Target: Glutathione peroxidase, from Bilateria.

Target sequence: MAAAEGIGNADYKLATSIYDFTVTDIDGNQVSLEKYRNHVCIIVNVASKCGYTHVNYTQLVDLQERFESKGLKILAFPCNQFMSQEPGTSEEIKCFISGYKGDGKFDVFSKVNVNGEDAHPLWKYLKEKQGGLLIDAIKWNFTKFVINKQGQPVERCAANVNPFDMEKSIVKCLNE

Starting binder, a 68-residue minibinder: VEFDEGMTKEEKIRLILETIMMSALKKFKEKLASDSSMSDEEKEAAYQKELLKLSKLAQTLFSILISL

Predicted structure:
């Protein structure tokens, strides 16, 4: 299966964990999410030109610096669906993240859609497993999912929940 | 709304406008939740339409405020 979504993405409702998905990293390489087995992950849709960008990147870098050795991984998915706030090329996005000292701290992926028929199957899976109140669609930039060491989404946080407010949940997952 | 140290004027304006927009969308979502005449699909479509409308307004206000 050579589709951009990878082999495990043909029907996201059949997936049993995030590890069934293949995504494209920001350099164009296909990446099986199996590589994150036994890590706690934060999966987040990101944008460079959002009002929530500064606090989220600053605090996500801090969390990764403190918890990298304990197995935290931050999976950042650029997305242009909310006010077109991520218009840049892959190179521009990488440069912007390095300005927050995020290079080497985040695993950054190629730009994706998170809502609609063209949403990446991983994001359809995340929405199914951790729906929002009433409406499952991703509501803004910097929606965050906490993924336990078994690849299961266990928490969804809206844009206005700061990464530091997620720390207790992250630590709980790290210690399980 | 609280500003972090090191935020630019642009970042502050975006944060203010997006916070107001998200508050309005939260109220709109609560109204949708109370409307038993709408299916979940209709509620999602209505939410996305309102999000687009408010996003365009926020973009217009941003352009005005940054130019002052």
């Amino acid at each position: 299966m050579a589709a951009a979504e990878g082999i495990g993405n043909a029907d996201y409702k059949l997936a049993t964990s995030i590890y069934d998905f293949t995504v494209t990293d920001i350099d164009g390489n296909q990446v099986s999410l199996e590589k994150y087995r036994n890590h706690v992950c934060i999966i987040v849709n990101v944008a460079s030109k959002c009002g929530y960008t500064h606090v989220n990147y600053t605090q996500l870098v801090d969390l990764q610096e403190r918890f990298e050795s304990k197995g935290l991984k931050i999976l950042a998915f650029p997305c242009n669906q909310f006010m077109s706030q991520e218009p840049g090329t892959s190179e521009e996005i990488k440069c912007f993240i390095s300005g927050y000292k995020g290079d080497g701290k985040f695993d950054v992926f190629s730009k994706v859609n998170v809502n609609g028929e063209d949403a990446h199957p991983l994001w359809k899976y995340l929405k199914e497993k951790q729906g929002g109140l009433l409406i499952d669609a991703i509501k803004w930039n910097f929606t965050k999912f906490v993924i336990n060491k078994q690849g299961q989404p266990v928490e969804r946080c809206a844009a206005n929940v700061n990464p530091f407010d997620m720390e207790k949940s992250i630590v709980k997952c790290l210690n399980e | 709304v609280e500003f972090d140290e090191g935020m630019t004027k642009e970042e502050k304006i975006r944060l203010i406008l997006e916070t107001i927009m998200m508050s309005a969308l939260k109220k709109f979502k609560e109204k949708l939740a109370s409307d038993s005449s709408m299916s979940d699909e209709e509620k999602e479509a209505a939410y996305q339409k309102e999000l687009l409308k408010l996003s365009k307004l926020a973009q217009t206000l941003f352009s005005i405020l940054i130019s002052l």

All structures and outcomes described here were computed, not measured, and experiments might show something different.

### Trial 1: L51Y

The substitution L51Y, in helix 2 of the binder, was computed to be unfavorable against the running best, here the starting design, which was kept. L51 had packed against the target's F82 and W140. No dependable placement was predicted for Y51, so its contacts could not be read. Tyrosine's greater bulk and its hydroxyl may have suited this nonpolar site less well.

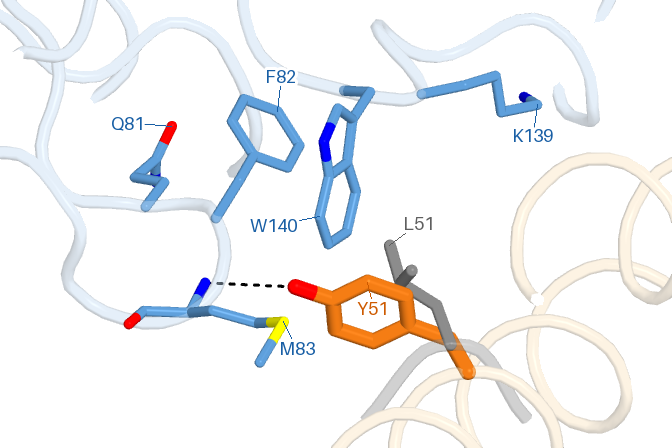
Close-up of L51Y, with the old side chain in gray, the new one in orange and target residues Q81, F82, M83, K139 and W140 in blue. These views use one predicted model apiece and draw its polar contacts as dashes; the text follows the consensus of the predictions, so the two can differ.

### Trial 2: R14D

R14D, in helix 1 of the binder, was expected to hurt binding, and R14 stayed. The arginine side chain had formed an H-bond to the backbone of the target's K49 and lain against K49 and C50. The aspartate could not be placed with confidence. It is shorter and carries the opposite charge, so it probably could not replace those contacts.

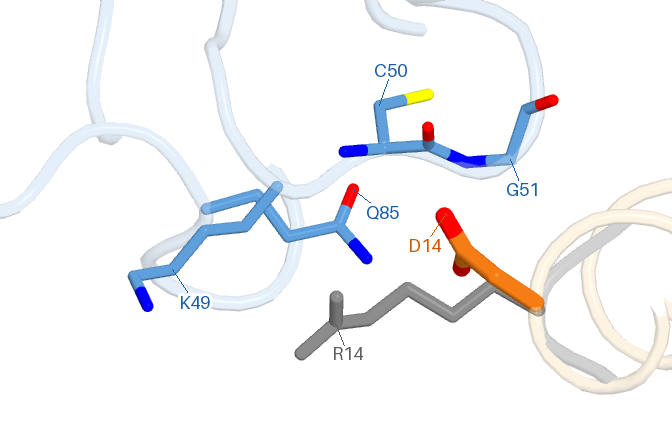
Close-up of R14D, laid onto the earlier design's pose, with target residues K49, C50, G51 and Q85.

### Trial 3: E11D

Changing E11 to D in helix 1 left predicted affinity about the same, and the running best was not replaced. E11 had made an H-bond to the target's Y100. D11, with the same charge on a shorter side chain, lost that bond and only grazed the target's G51. The H-bond to Y100 therefore seems to have counted for little in the prediction.

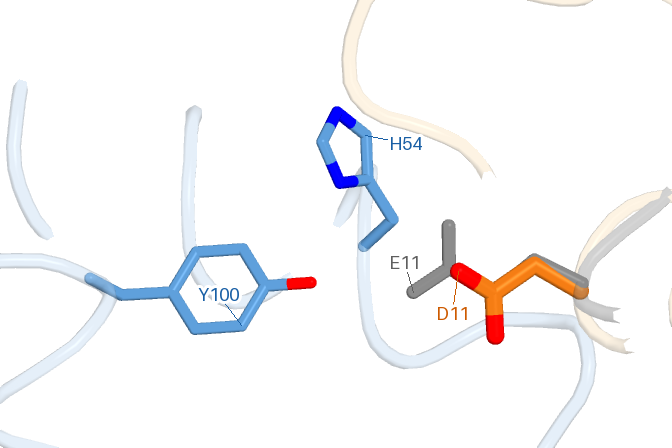
Close-up of E11D, with target residues H54 and Y100.

### Trial 4: Q59Y

With Q59Y, in helix 2, predicted affinity decreased, so Q59 was retained. The glutamine had packed against the target's M83. The model gave no trustworthy position for the tyrosine, and the loss cannot be traced to a particular contact. One possibility is that the large aromatic ring was harder to accommodate beside M83.

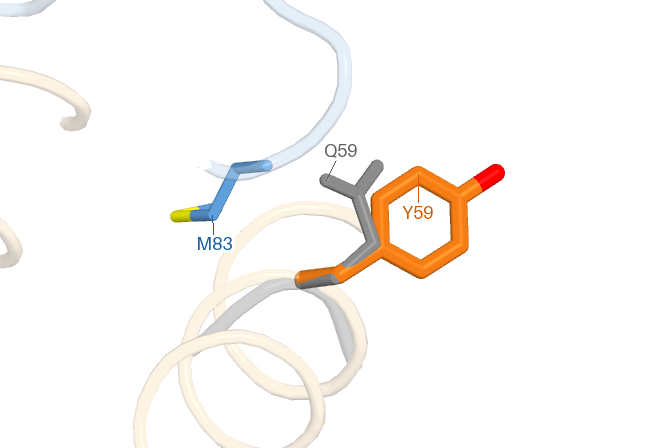
Close-up of Q59Y, laid onto the earlier design's pose, with target residue M83.

### Trial 5: S55Q

S55Q, also in helix 2, was computed to be unfavorable and was not carried forward. S55 is a small residue that had rested against the target's M83. Q55 had no reliable predicted placement. Glutamine is both longer and more polar than a site next to methionine would seem to need, which may explain the drop.

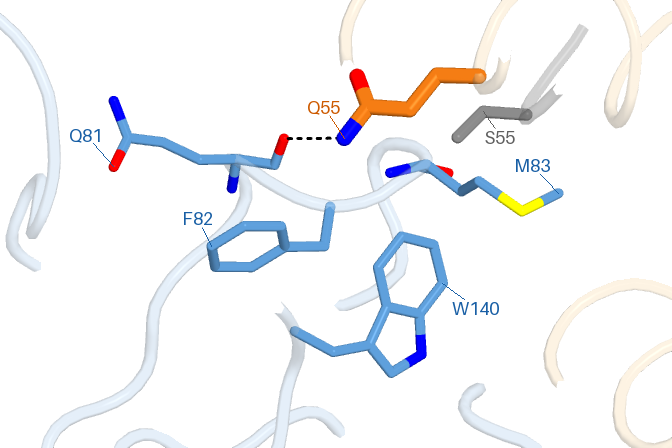
Close-up of S55Q, with target residues Q81, F82, M83 and W140.

### Trial 6: R14P

The substitution R14P was expected to hurt, and the running best again kept its arginine. This removed the side chain that had bonded to the backbone of the target's K49 and packed on K49 and C50. The pose of P14 was uncertain. Proline has no charged group to offer and tends to disrupt helices, so either effect could have contributed.

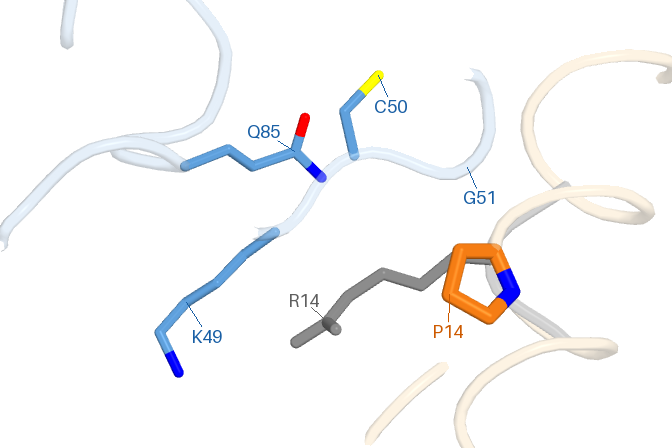
Close-up of R14P, laid onto the earlier design's pose, with target residues K49, C50, G51 and Q85.

### Trial 7: L15Q

Predicted affinity decreased with L15Q, in helix 1, and L15 was kept. The leucine had packed on the target's G51 and Y52. The glutamine was not confidently placed, so its new surroundings are unknown. A likely reason is that a polar side chain gave up nonpolar packing against the tyrosine.

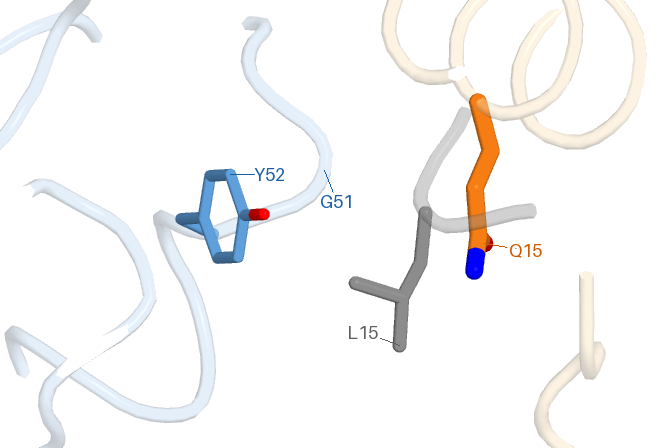
Close-up of L15Q, with target residues G51 and Y52.

### Trial 8: I20A

I20A, in helix 1, was computed to be favorable, and the design carrying it became the running best. Neither I20 nor A20 made a steady contact with the target, so any benefit was indirect. Elsewhere, the binder's T19 gained an H-bond to the target's Y52, while A33 lost its packing on L134. The new H-bond may have helped, but the contacts do not settle the matter.

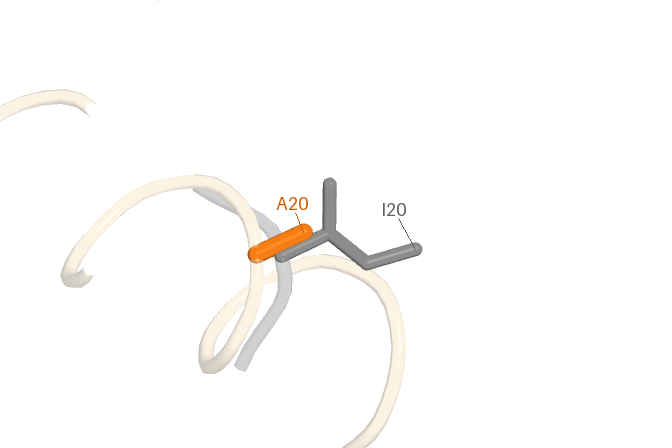
Close-up of I20A, where no target residue is close enough to be drawn.

### Trial 9: S55V

Tried on the design with A20, S55V was expected to hurt binding, and S55 remained. V55 touched both M83 and W140 of the target, where S55 had touched only M83. Contacts were lost around it, however: E18 with C50, L51 with W140, and A58 with M83. The bulkier valine may have disturbed its neighbors more than its own added packing repaid.

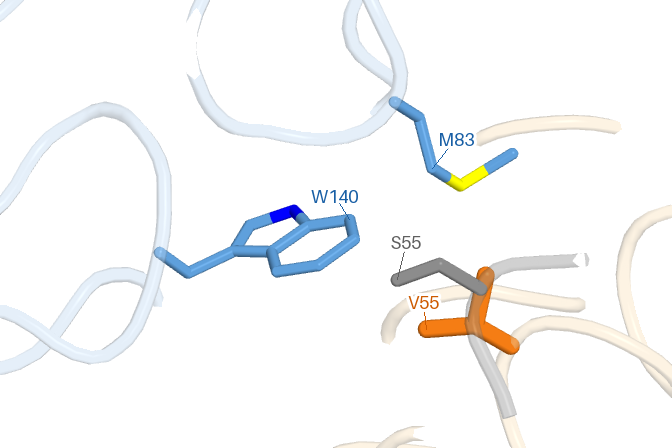
Close-up of S55V, with target residues M83 and W140.

### Trial 10: L51Y

L51Y, now tested alongside A20, made no real difference to predicted affinity, and L51 was kept. This time the tyrosine was placed with confidence. It still packed on the target's W140 but lost F82. Stacking or packing between aromatic side chains may have offset the lost contact. Together with the same substitution's poorer showing in the first trial, this leaves tyrosine here without a predicted advantage.

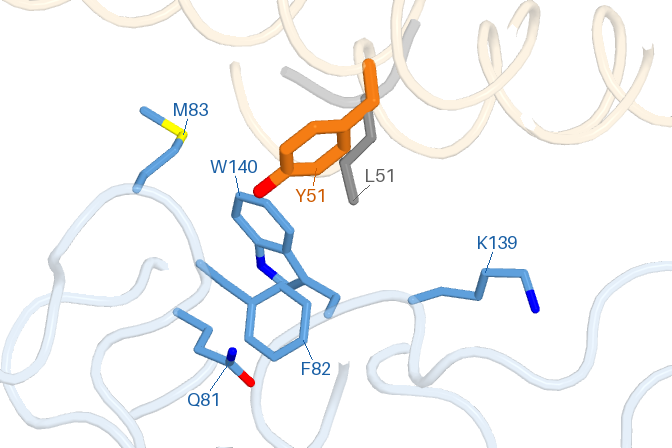
Close-up of L51Y on the design with A20, with target residues Q81, F82, M83, K139 and W140.

### Trial 11: A58E

A58E, in helix 2, lowered predicted affinity by a large margin and was dropped. A58 had packed against the target's M83. E58 could not be placed reliably. Putting a longer, negatively charged side chain beside a nonpolar methionine is a plausible cause of the loss.

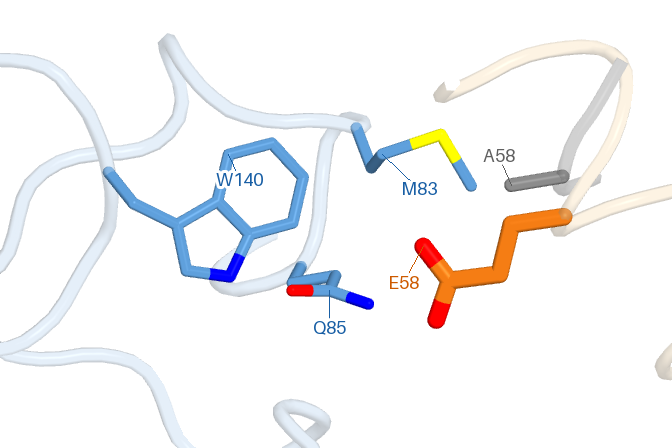
Close-up of A58E, with target residues M83, Q85 and W140.

### Trial 12: M22L

M22L, in helix 1, was computed to be favorable and was carried forward, giving a running best with both A20 and L22. M22 had packed on the target's W140. L22 kept that contact and added packing on Y52. The extra nonpolar contact with a second aromatic residue probably accounts for some of the gain.

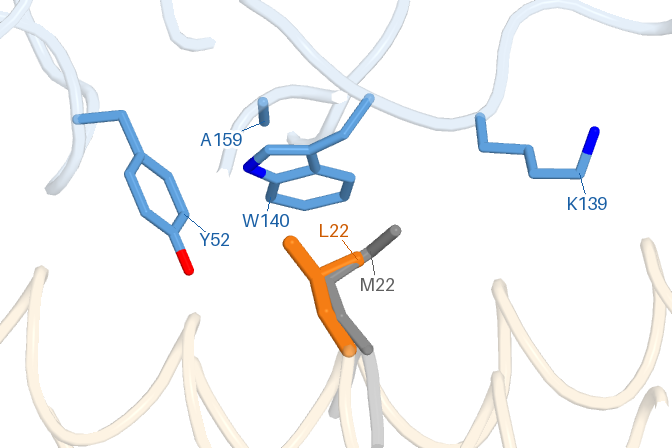
Close-up of M22L, with target residues Y52, K139, W140 and A159.

### Trial 13: A33L

A33L, toward the end of helix 1, was predicted to be strongly unfavorable, and A33 was restored. The alanine had made only marginal contact with the target's L134, whereas L33 packed on it properly. The added contact thus came with a much worse outcome, and the contacts do not explain why. The larger side chain may have fitted poorly in its surroundings.

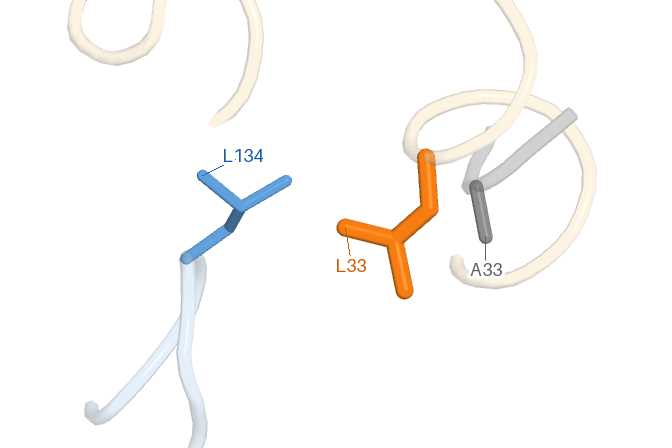
Close-up of A33L, with target residue L134.

### Trial 14: M21L

With M21L, in helix 1, predicted affinity decreased, and M21 stayed in the running best. Both the methionine and the leucine packed on the target's W140, so the listed contacts do not account for the difference. Although M22L had been favorable one position along, the same exchange did not carry over to position 21.

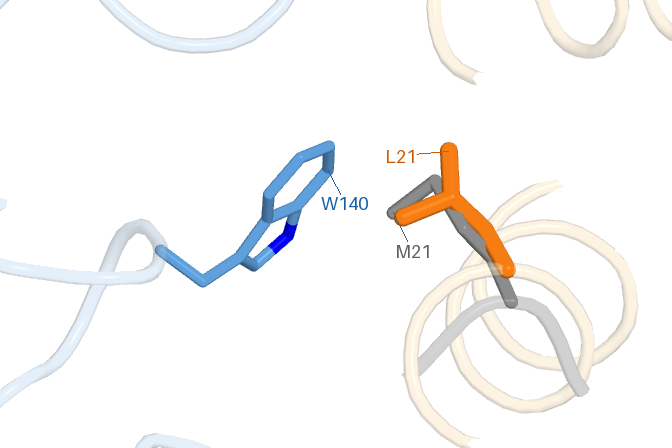
Close-up of M21L, with target residue W140.

### Trial 15: Y47V

Y47V, in helix 2, raised predicted affinity by a large margin, and V47 joined A20 and L22 in the running best. Y47 had packed on the target's I135 and K139; V47 kept only K139. Around it, E44 gained a salt bridge with K139, L51 packed on K139, and S55 packed on W140. An H-bond from the backbone of E5 to H54 was lost. The smaller side chain may have let its neighbors approach K139 more closely.

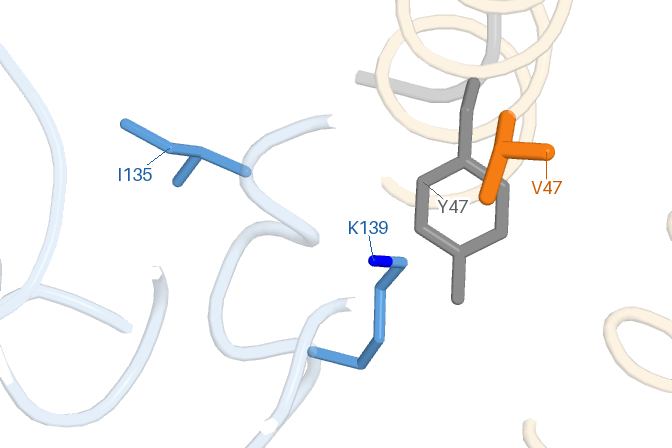
Close-up of Y47V, with target residues I135 and K139.

### Trial 16: L57E

L57E, in helix 2, was expected to hurt binding badly, and L57 was kept. Neither side chain made a steady contact with the target, so the interface offers no explanation. Replacing a nonpolar residue with a charged one may have weakened the binder's own packing.

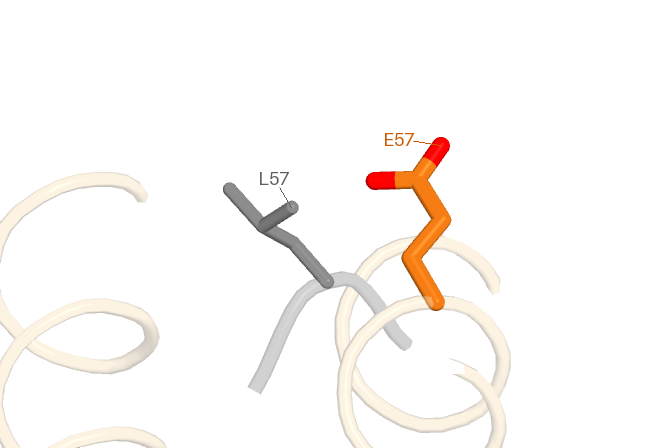
Close-up of L57E, where no target residue is close enough to be drawn.

### Trial 17: E44K

E44K, in helix 2, caused a large drop in predicted affinity, and E44 was retained. The glutamate had formed a salt bridge with the target's K139 and an H-bond to the backbone of A137, despite lying near the like-charged D136. K44 lost both bonds and packed on L134 and I135 instead, while V47 shifted from K139 to I135. Losing the charge pairing with K139 is the likeliest reason.

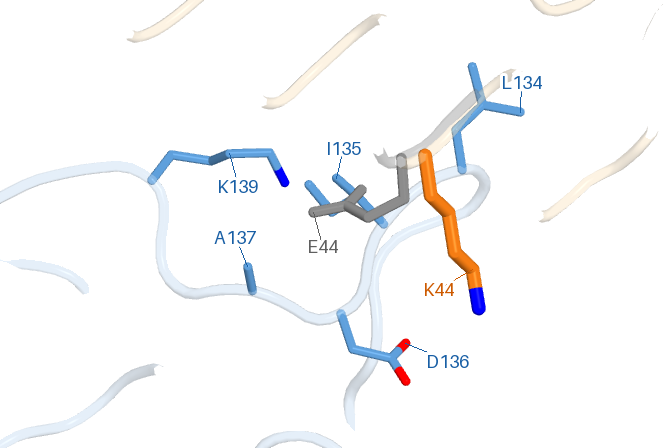
Close-up of E44K, with target residues L134, I135, D136, A137 and K139.

### Trial 18: S55V

S55V, retested with A20, L22 and V47 in place, was again computed to be unfavorable, and S55 stayed. Serine and valine both packed on the target's M83 and W140. Elsewhere, L25 gained packing on K139, but L51 lost W140. As before, the bulkier side chain may have cost a neighbor its contact with the tryptophan.

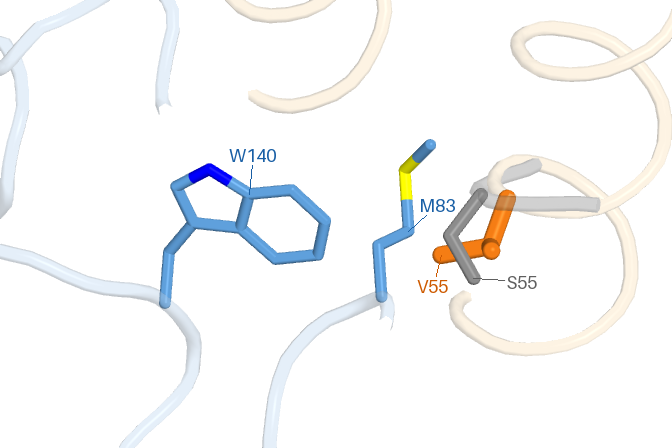
Close-up of S55V on the design with A20, L22 and V47, with target residues M83 and W140.

### Overall best and lessons

The overall best was the design from trial 15, which carries I20A, M22L and Y47V. Its predicted affinity was far better than the starting design's, and its interface was modelled with confidence.

Best design: VEFDEGMTKEEKIRLILETAMLSALKKFKEKLASDSSMSDEEKEAAVQKELLKLSKLAQTLFSILISL

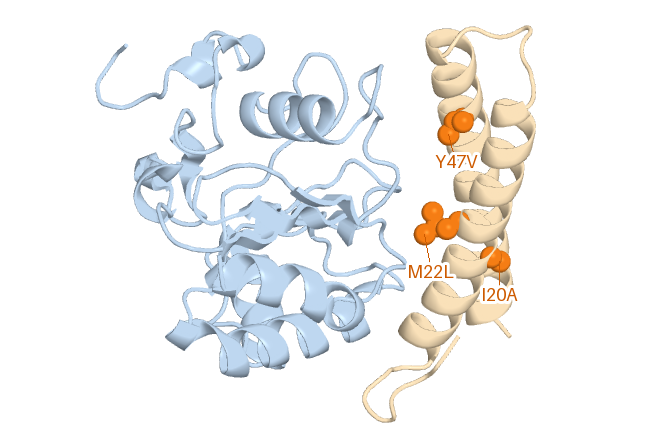
The whole final complex, with the target in pale blue, the binder in pale orange and the side chains that differ from the start as orange spheres.

The predictions favor a binder that presents nonpolar side chains to the target's Y52 and W140. Leucine suited position 22, and L15 was preferred to glutamine. M21 was preferred to leucine, for reasons the contacts do not show. At position 51, leucine was at least as good as tyrosine.

Polar and charged side chains were favored where they had a clear partner. R14 reached the backbone of K49, and neither aspartate nor proline replaced it. E44 paired with K139, and reversing its charge was predicted to be very costly. E18, never varied, bonded to Q85, W140 and the backbone of G51, so it seems sensible to keep. The H-bond from E11 to Y100 appeared dispensable.

Near M83, the predictions favor keeping S55 and A58 small and avoiding a negative charge at position 58; Q59 was preferred to tyrosine. Valine at position 47 was strongly favored over tyrosine, perhaps because it left room for contacts with K139.

More contact was not always better: A33L gained packing and S55V touched an additional residue in its first test, yet both were unfavorable. Positions 20 and 57 mattered without steadily touching the target, so a binder's own packing probably deserves as much care as its interface.